# Reading the interface of an asparaginase minibinder

The target is asparaginase: MSIKIFITGGTFDKEYNELTGTLFFKDSHMSEILKLGRNKAEVDIRTLMMIDSLEMTDEDRNLIAYQCQHCAEDKIIITHGTDTMADTAALIAKTITNKTIVLTGAMIPYKFGSSDGLFNLGCAIAFVQTLPSGVYVAMNGQYFKAGTVRKNRQTGSFELIPT

The starting binder has 75 residues: MLDELRERYGRVFADQLLILLRRRGGLTVASVREVMEANGKDVDVDELMSAVYDVVDSGEYKADLSERVEELLDQ

The predicted pose of the binder on its target:
Amino acid sequence: MSIKIFITGGTFDKEYNELTGTLFFKDSHMSEILKLGRNKAEVDIRTLMMIDSLEMTDEDRNLIAYQCQHCAEDKIIITHGTDTMADTAALIAKTITNKTIVLTGAMIPYKFGSSDGLFNLGCAIAFVQTLPSGVYVAMNGQYFKAGTVRKNRQTGSFELIPT
Amino acid sequence: MLDELRERYGRVFADQLLILLRRRGGLTVASVREVMEANGKDVDVDELMSAVYDVVDSGEYKADLSERVEELLDQ
Repeated sequence: MSIKIFITGGTFDKEYNELTGTLFFKDSHMSEILKLGRNKAEVDIRTLMMIDSLEMTDEDRNLIAYQCQHCAEDKIIITHGTDTMADTAALIAKTITNKTIVLTGAMIPYKFGSSDGLFNLGCAIAFVQTLPSGVYVAMNGQYFKAGTVRKNRQTGSFELIPT
Repeated sequence: MLDELRERYGRVFADQLLILLRRRGGLTVASVREVMEANGKDVDVDELMSAVYDVVDSGEYKADLSERVEELLDQ
């Protein structure tokens, strides 16, 4: 079965501008990353948007959900900025229960030598093929059901929302 | 698919979206609405963008749009 990969931007695809000292979007690195990891899973890649998740609106999240609903694949990975990834996961989970959808991203841009992006993508590929239907956040070797997770802004890690 | 997109939404509007998507690698809803406003369009963004993504995935528009990028950037 083919895996759909939707690209929405975030730190995963940011590049550093040496002249201005800022991060920016230029192009997606997904095909390069999959080749570096020697991926053999059948994937189909579609870029939806290239945006910092702090600038993403609920309309943007609804567009992502619409694409998930209407694609033929039952296994979907979404690359997303980490700051509001949990919000997008929760929104998608409100309308889609019959597919396995895994959101992932990176804290460090892929172009940096120490990026966590390849590791997180590898985990997401494994999780999307093995987890039951549902929406999940997969970061740093862990996964969480949508609606149960937040990003701890002090540590940069994802964790369960306290009850 | 390209001809259908252009016929349904108008050639100028459709081509502007395709060129912007090609240059940026993706479109936000806000940027799509800016193009809609400039062209007097009020259409369902989800259906519009799905049709645009399908055209991009097909690849049939690439040679056609190379010459038009300069024309539209001068607007």

The site on the target combines a helical face (E59, D60, N62, L63, Y66 and Q67), a strand (D44 to T47) and a loop (L48 to I51). The binder meets it with the loop holding its L27 and T28, and with helices 3 and 4. All structures and binding changes here are computed predictions, not laboratory measurements.

Each mutant is compared with the parent sequence, meaning the best design so far. Edits always refer to binder residues.

## 1. R24->F

The binder with R24->F is predicted to be a far weaker hit than the parent sequence. R24, in helix 2, only grazes target M50. Phenylalanine replaces a flexible, charged side chain with an aromatic ring, and no reliable bound arrangement emerges. So faint a contact does not explain so large a loss.

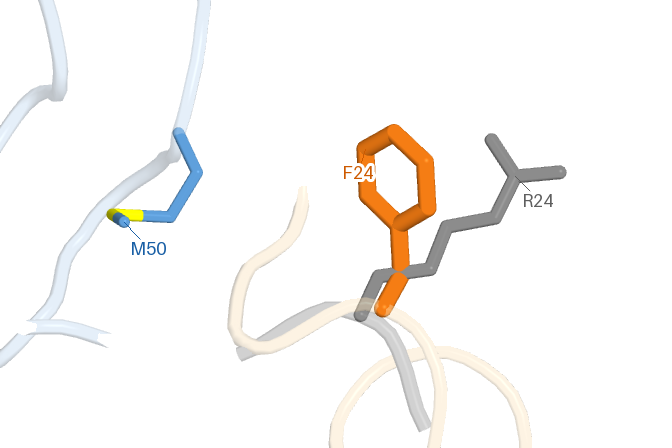
R24->F is overlaid on the parent pose near target M50, with the old side chain gray, the new one orange and the target blue. In every panel, a dashed line is a polar contact in that particular model; the description keeps to bonds found in a majority of the models.

## 2. L27->P + V29->E + E67->D

Following L27->P + V29->E + E67->D, the complex shows severely impaired predicted binding and no dependable pose. In the parent sequence, L27 makes a backbone hydrogen bond with target L48, V29 rests against target E59, D60 and L63, and E67 has no stable partner. Proline constrains the backbone and lacks an amide hydrogen, while glutamate brings negative charge toward two acids. Either could be responsible.

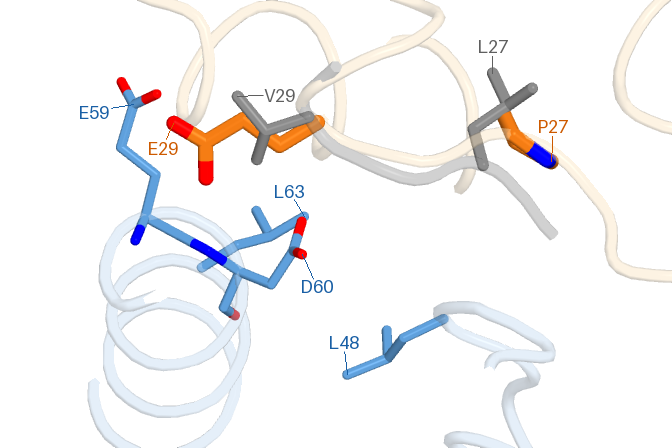
L27->P and V29->E are overlaid on the parent pose beside target L48, E59, D60 and L63.

## 3. T28->S

Bearing T28->S, the binder is expected to bind much less strongly. Loop residue T28 lies against target I51, whereas the mutant cannot be placed with confidence. Serine keeps the hydroxyl but lacks the methyl group, which may supply hydrophobic contact or steady the loop.

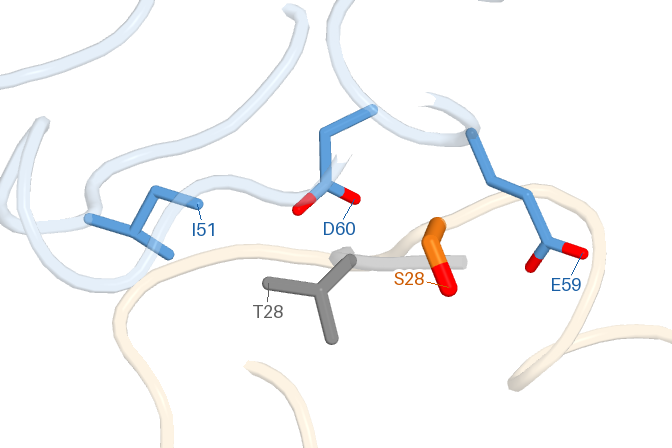
T28->S is shown with target I51, E59 and D60.

## 4. D54->G

The D54->G mutant is a much weaker predicted hit, with an uncertain position on the target. D54, in helix 4, forms a salt bridge with target R46. Glycine removes that charge and also tends to destabilize helices, so the cost may be both electrostatic and structural.

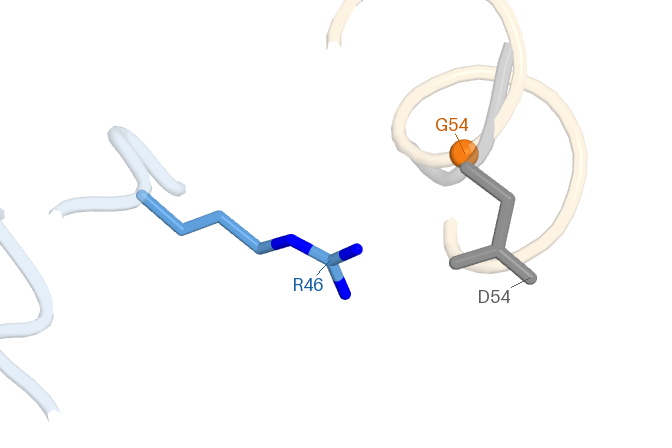
D54->G is overlaid on the parent pose next to target R46.

## 5. S50->R

After S50->R, modelled binding is greatly impaired. The small serine in helix 4 just brushes target Y66 and Q67. Arginine may be too long to fit between the helices, although there is no trustworthy mutant pose in which to check this.

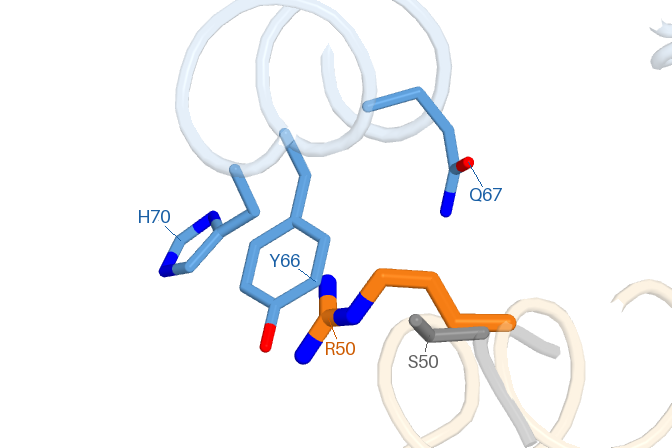
S50->R is overlaid on the parent pose by target Y66, Q67 and H70.

## 6. Y53->W

Carrying Y53->W, the binder is predicted to bind far less strongly and finds no well-defined placement. Y53, in helix 4, nestles among target R46, L48 and Q67 and hydrogen-bonds to the L48 backbone. Tryptophan is also aromatic, but its double ring probably fits this space poorly.

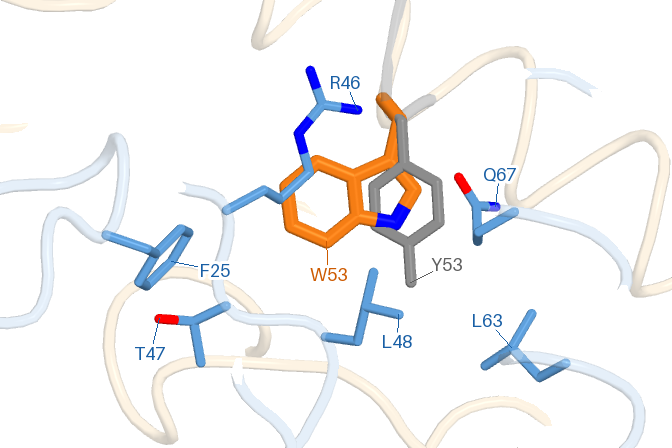
Y53->W is shown among target residues including R46, L48, L63 and Q67.

## 7. L27->M + R33->E

With L27->M + R33->E, the binder is computed to be a far weaker hit, and its pose is unresolved. L27 bonds to target L48 through the backbone, which methionine could in principle also do. R33, in helix 3, forms a salt bridge with target E59, so reversing its charge is the likelier cause, though the edits are not separated.

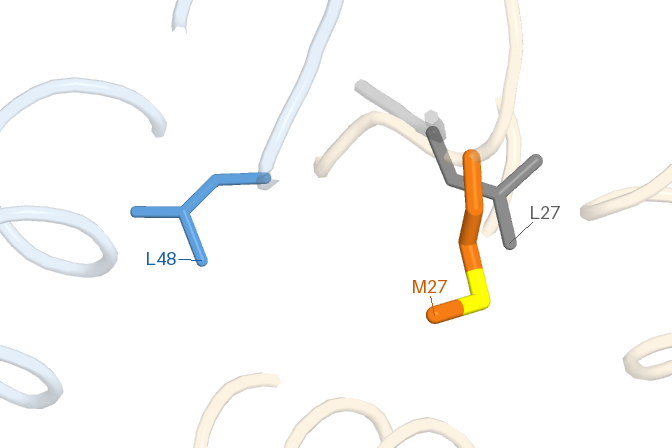
L27->M is overlaid on the parent pose beside target L48.

## 8. D46->E + E47->K

Following D46->E + E47->K, predicted binding falls sharply. In binder helix 4, D46 leans on target Y66 and E47 hardly reaches it. One edit lengthens an acid and the other reverses a charge, but without a credible mutant complex the contacts leave the loss unexplained.

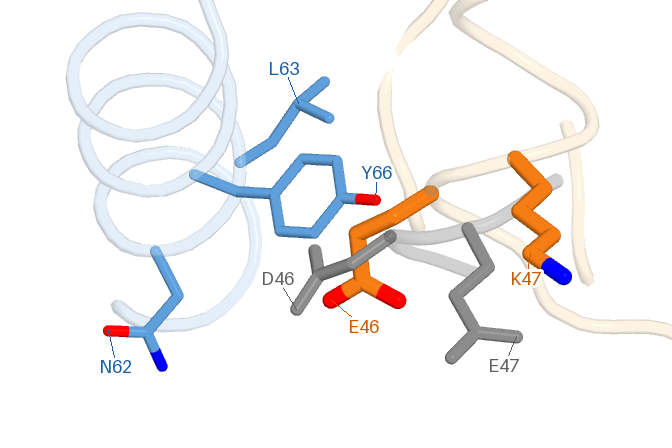
D46->E and E47->K are shown with target N62, L63 and Y66.

## 9. L27->V

Bearing L27->V, the binder is predicted to bind much more strongly. Where leucine makes a backbone hydrogen bond with target L48, valine sits against target M49. Binder R24 also gains contacts with target K26 and D27, including a hydrogen bond to the K26 backbone. The shorter, beta-branched side chain may reseat the loop and neighbouring helix. This mutant becomes the parent sequence.

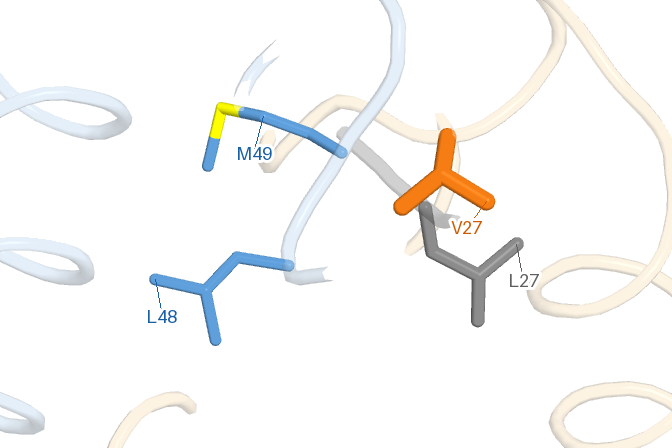
L27->V is shown with target L48 and M49.

## 10. R24->D + V27->L + D46->F

The binder with R24->D + V27->L + D46->F is a stronger predicted hit than the parent sequence. The pose shifts. D24 gives up arginine's contacts with target F25, K26 and D27 and merely skims M50. The restored L27 recovers its backbone bond to target L48, while binder D57 loses packing against target R46.

Meanwhile, F46 spreads across target N62, L63 and Y66, where aspartate reaches only Y66. Covering this partly hydrophobic patch plausibly outweighs the losses, but no edit can be credited alone. All three are carried forward.

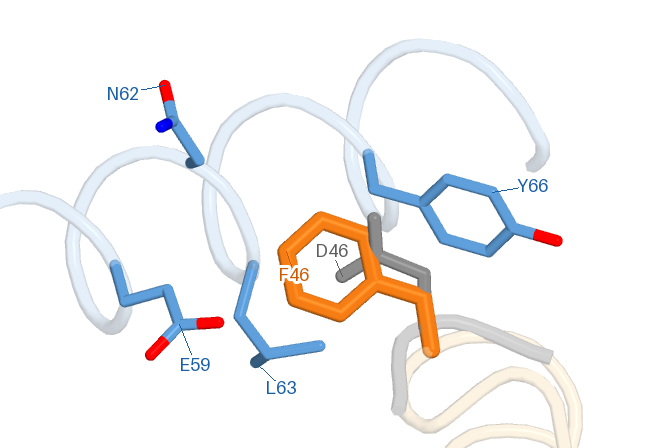
D46->F is shown with target E59, N62, L63 and Y66.

## 11. F46->I + Y53->F

After F46->I + Y53->F, the complex shows impaired predicted binding. I46 retains target L63 and Y66 but loses N62. F53 keeps tyrosine's packing against target R46, L48, L63 and Q67 but cannot hydrogen-bond to the L48 backbone. Each edit removes something, and this mutant alone cannot tell us which matters.

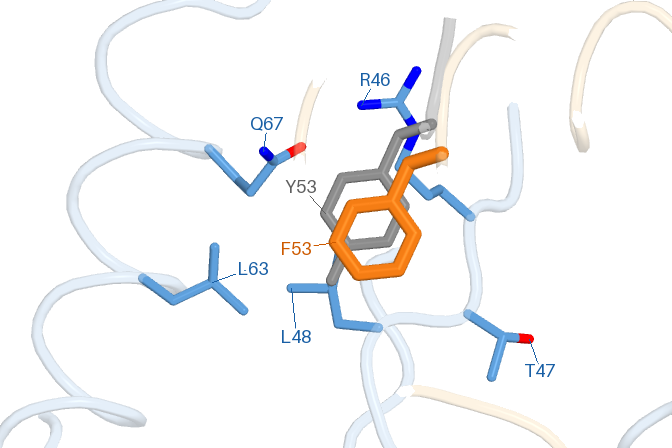
Y53->F is shown with target R46, T47, L48, L63 and Q67.

## 12. L21->Y + V69->A

Carrying L21->Y + V69->A, the binder is expected to bind more strongly. L21, in helix 2, has no lasting target contact, whereas tyrosine forms a hydrogen bond to the backbone of target T47. Position 69, in helix 5, has no steady partner before or after. The new bond is the more visible explanation, although an indirect effect of alanine remains possible. Both edits enter the parent sequence.

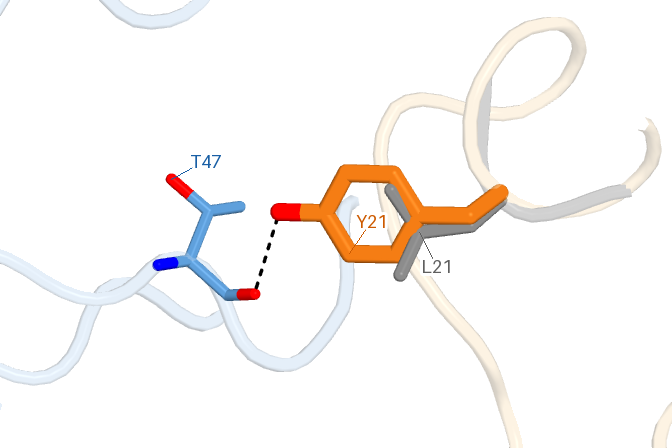
L21->Y is shown with target T47.

## 13. F46->S + S50->N

The F46->S + S50->N mutant is a far weaker predicted hit, with no convincing bound pose. In the parent sequence, F46 covers target N62, L63 and Y66, and S50 now hydrogen-bonds to target Q67. Removing the ring sacrifices packing surface, and the larger asparagine may disturb that bond.

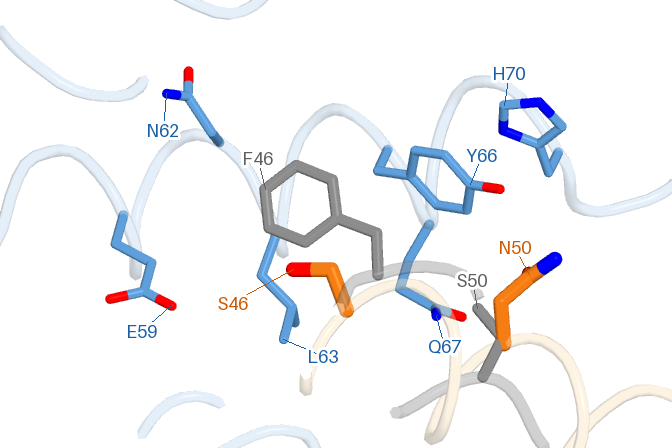
F46->S and S50->N are shown with target residues including N62, L63, Y66 and Q67.

## 14. V29->N

Following V29->N, computed binding is heavily impaired and the binder's placement becomes uncertain. V29, in helix 3, touches target E59 and hydrogen-bonds through its backbone to target D60. Asparagine, like the glutamate in mutant 2, is polar, suggesting that this position prefers compact, nonpolar packing despite its charged neighbours.

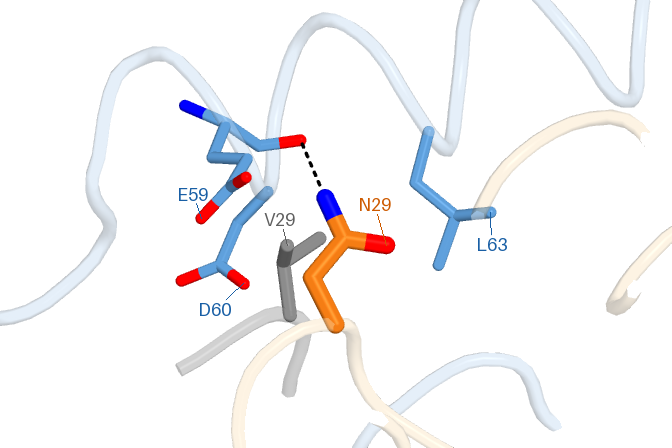
V29->N is shown with target E59, D60 and L63.

## 15. D24->I + F46->S + D57->Q

Bearing D24->I + F46->S + D57->Q, the binder is predicted to bind far less strongly. Position 24 still only grazes target M50. Q57 trades a salt bridge with target R46, and an unfavourable approach to target D44, for hydrogen bonds to both and to the I45 backbone, plus packing on R46. However, S46 keeps only target Y66, and binder S50 loses its bond to target Q67. The added polar contacts apparently cannot offset what is lost.

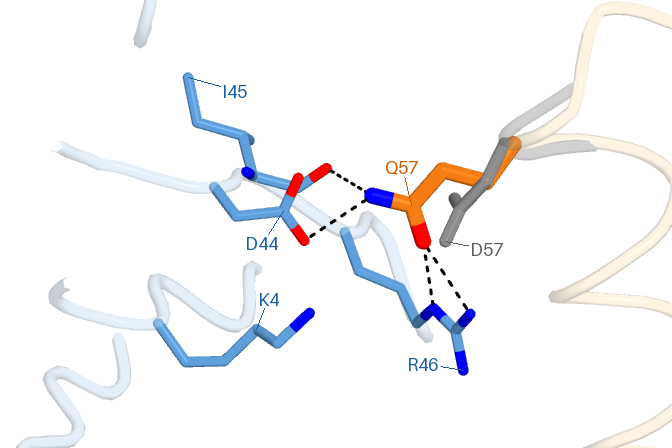
D57->Q is shown with target K4, D44, I45 and R46.

## 16. F46->D

With F46->D alone, the binder is a much weaker predicted hit. Aspartate still meets target Y66 but loses N62 and L63. This isolates the value of phenylalanine here, probably because its broad nonpolar ring covers a surface that a short acid cannot. It also supports a role for position 46 in mutants 10, 13 and 15.

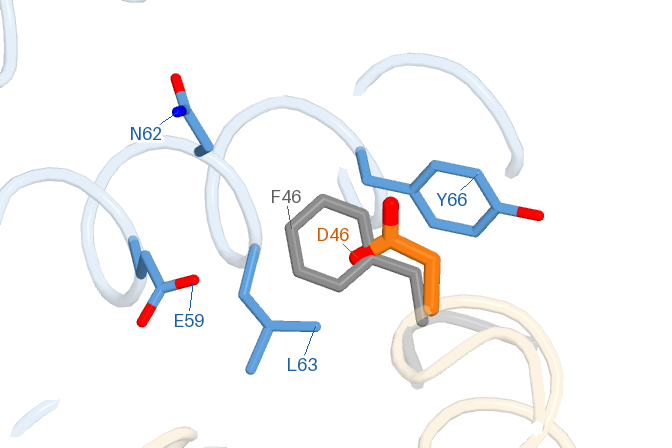
F46->D is shown with target E59, N62, L63 and Y66.

## 17. Y21->W + D57->F

After Y21->W + D57->F, modelled binding is impaired. W21 preserves the hydrogen bond to the target T47 backbone. F57 lies against target R46 and T47 but forfeits the salt bridge, and binder Y53 loses its contact with R46. Disruption around that arginine is a plausible cause, though tryptophan's bulk may contribute.

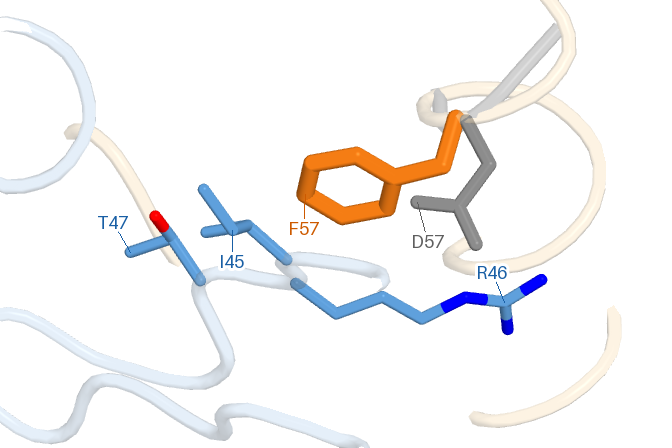
D57->F is shown with target I45, R46 and T47.

## 18. Y21->F + D24->R + L27->V

Carrying Y21->F + D24->R + L27->V, the binder is expected to bind less strongly. F21 lacks the hydroxyl and loses the bond to target T47. R24 only brushes target F25, and V27 exchanges the backbone bond with target L48 for glancing contact with L48 and M49.

Elsewhere, binder F46 gains contact with target E59, and binder D57 settles against target R46 and away from D44, evidently without compensating. The R24 and V27 pairing of mutant 9 does not reproduce its contacts here, so an edit's effect can depend on its background.

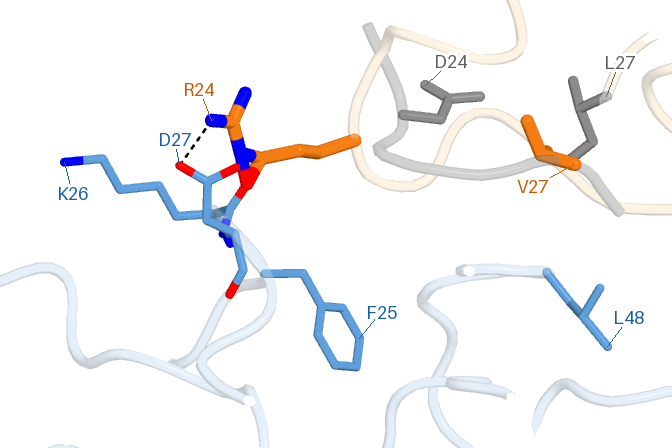
L27->V and D24->R are shown with target F25, K26, D27 and L48.

## 19. Y53->F

The binder with Y53->F is predicted to be a hit comparable to the parent sequence, which is retained. The ring still contacts target R46, L48, L63 and Q67, and only the hydrogen bond to the L48 backbone disappears. Packing therefore seems to matter more than the hydroxyl. This points to F46->I as the likelier cost in mutant 11, although the parent sequences differ.

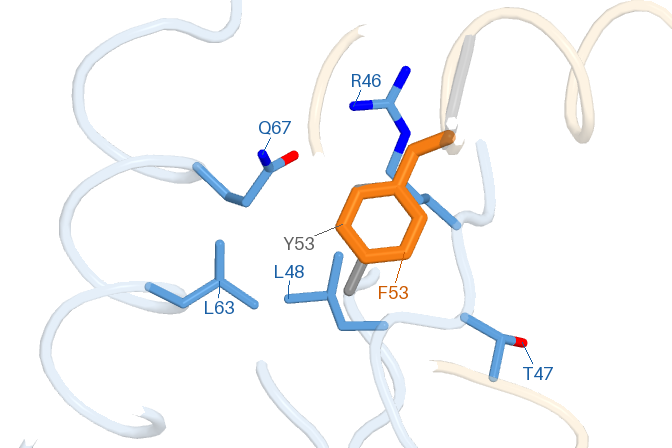
Y53->F is shown amid target R46, T47, L48, L63 and Q67.

## What the predictions favour

The best design overall is mutant 12: MLDELRERYGRVFADQLLILYRRDGGLTVASVREVMEANGKDVDVFELMSAVYDVVDSGEYKADLSERAEELLDQ

It differs from the start by L21->Y + R24->D + D46->F + V69->A, with far stronger predicted binding and a confidently modelled interface.

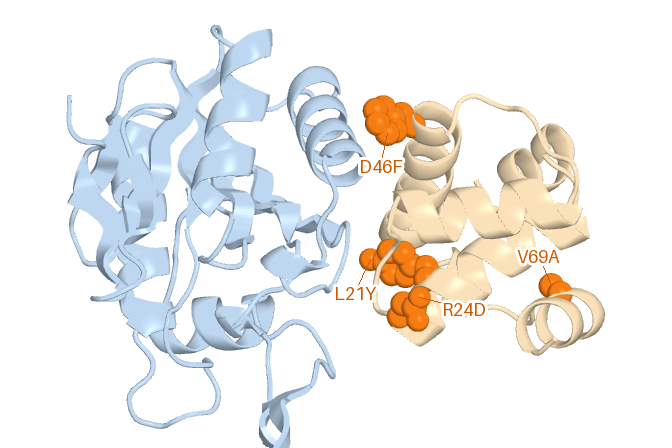
The final complex has the target in pale blue and the binder in pale orange, with side chains that differ from the start as orange spheres.

Along binder helix 4, the predictions favour phenylalanine at 46 over target N62, L63 and Y66, and either tyrosine or phenylalanine at 53. Between them, binder M49 contacts target L63 and a small serine at 50 bonds to target Q67. Acids at binder 54 and 57 pair with target R46, while binder R33 pairs with target E59. Of these charges, only D54 is tested alone.

Elsewhere on the binder, they favour threonine at 28 against target I51, compact valine at 29, and probably a side chain at 21 that donates a hydrogen bond to the target T47 backbone. Position 27 depends on context: valine helps the starting design, but the best design uses leucine, bonded through its backbone to target L48.

The predictions argue against small polar residues at binder 46, polar ones at 29, extra bulk at 50 or 53, phenylalanine at 24, serine at 28, and removal of the salt bridges. Above all, they favour well-fitted packing flanked by complementary charges.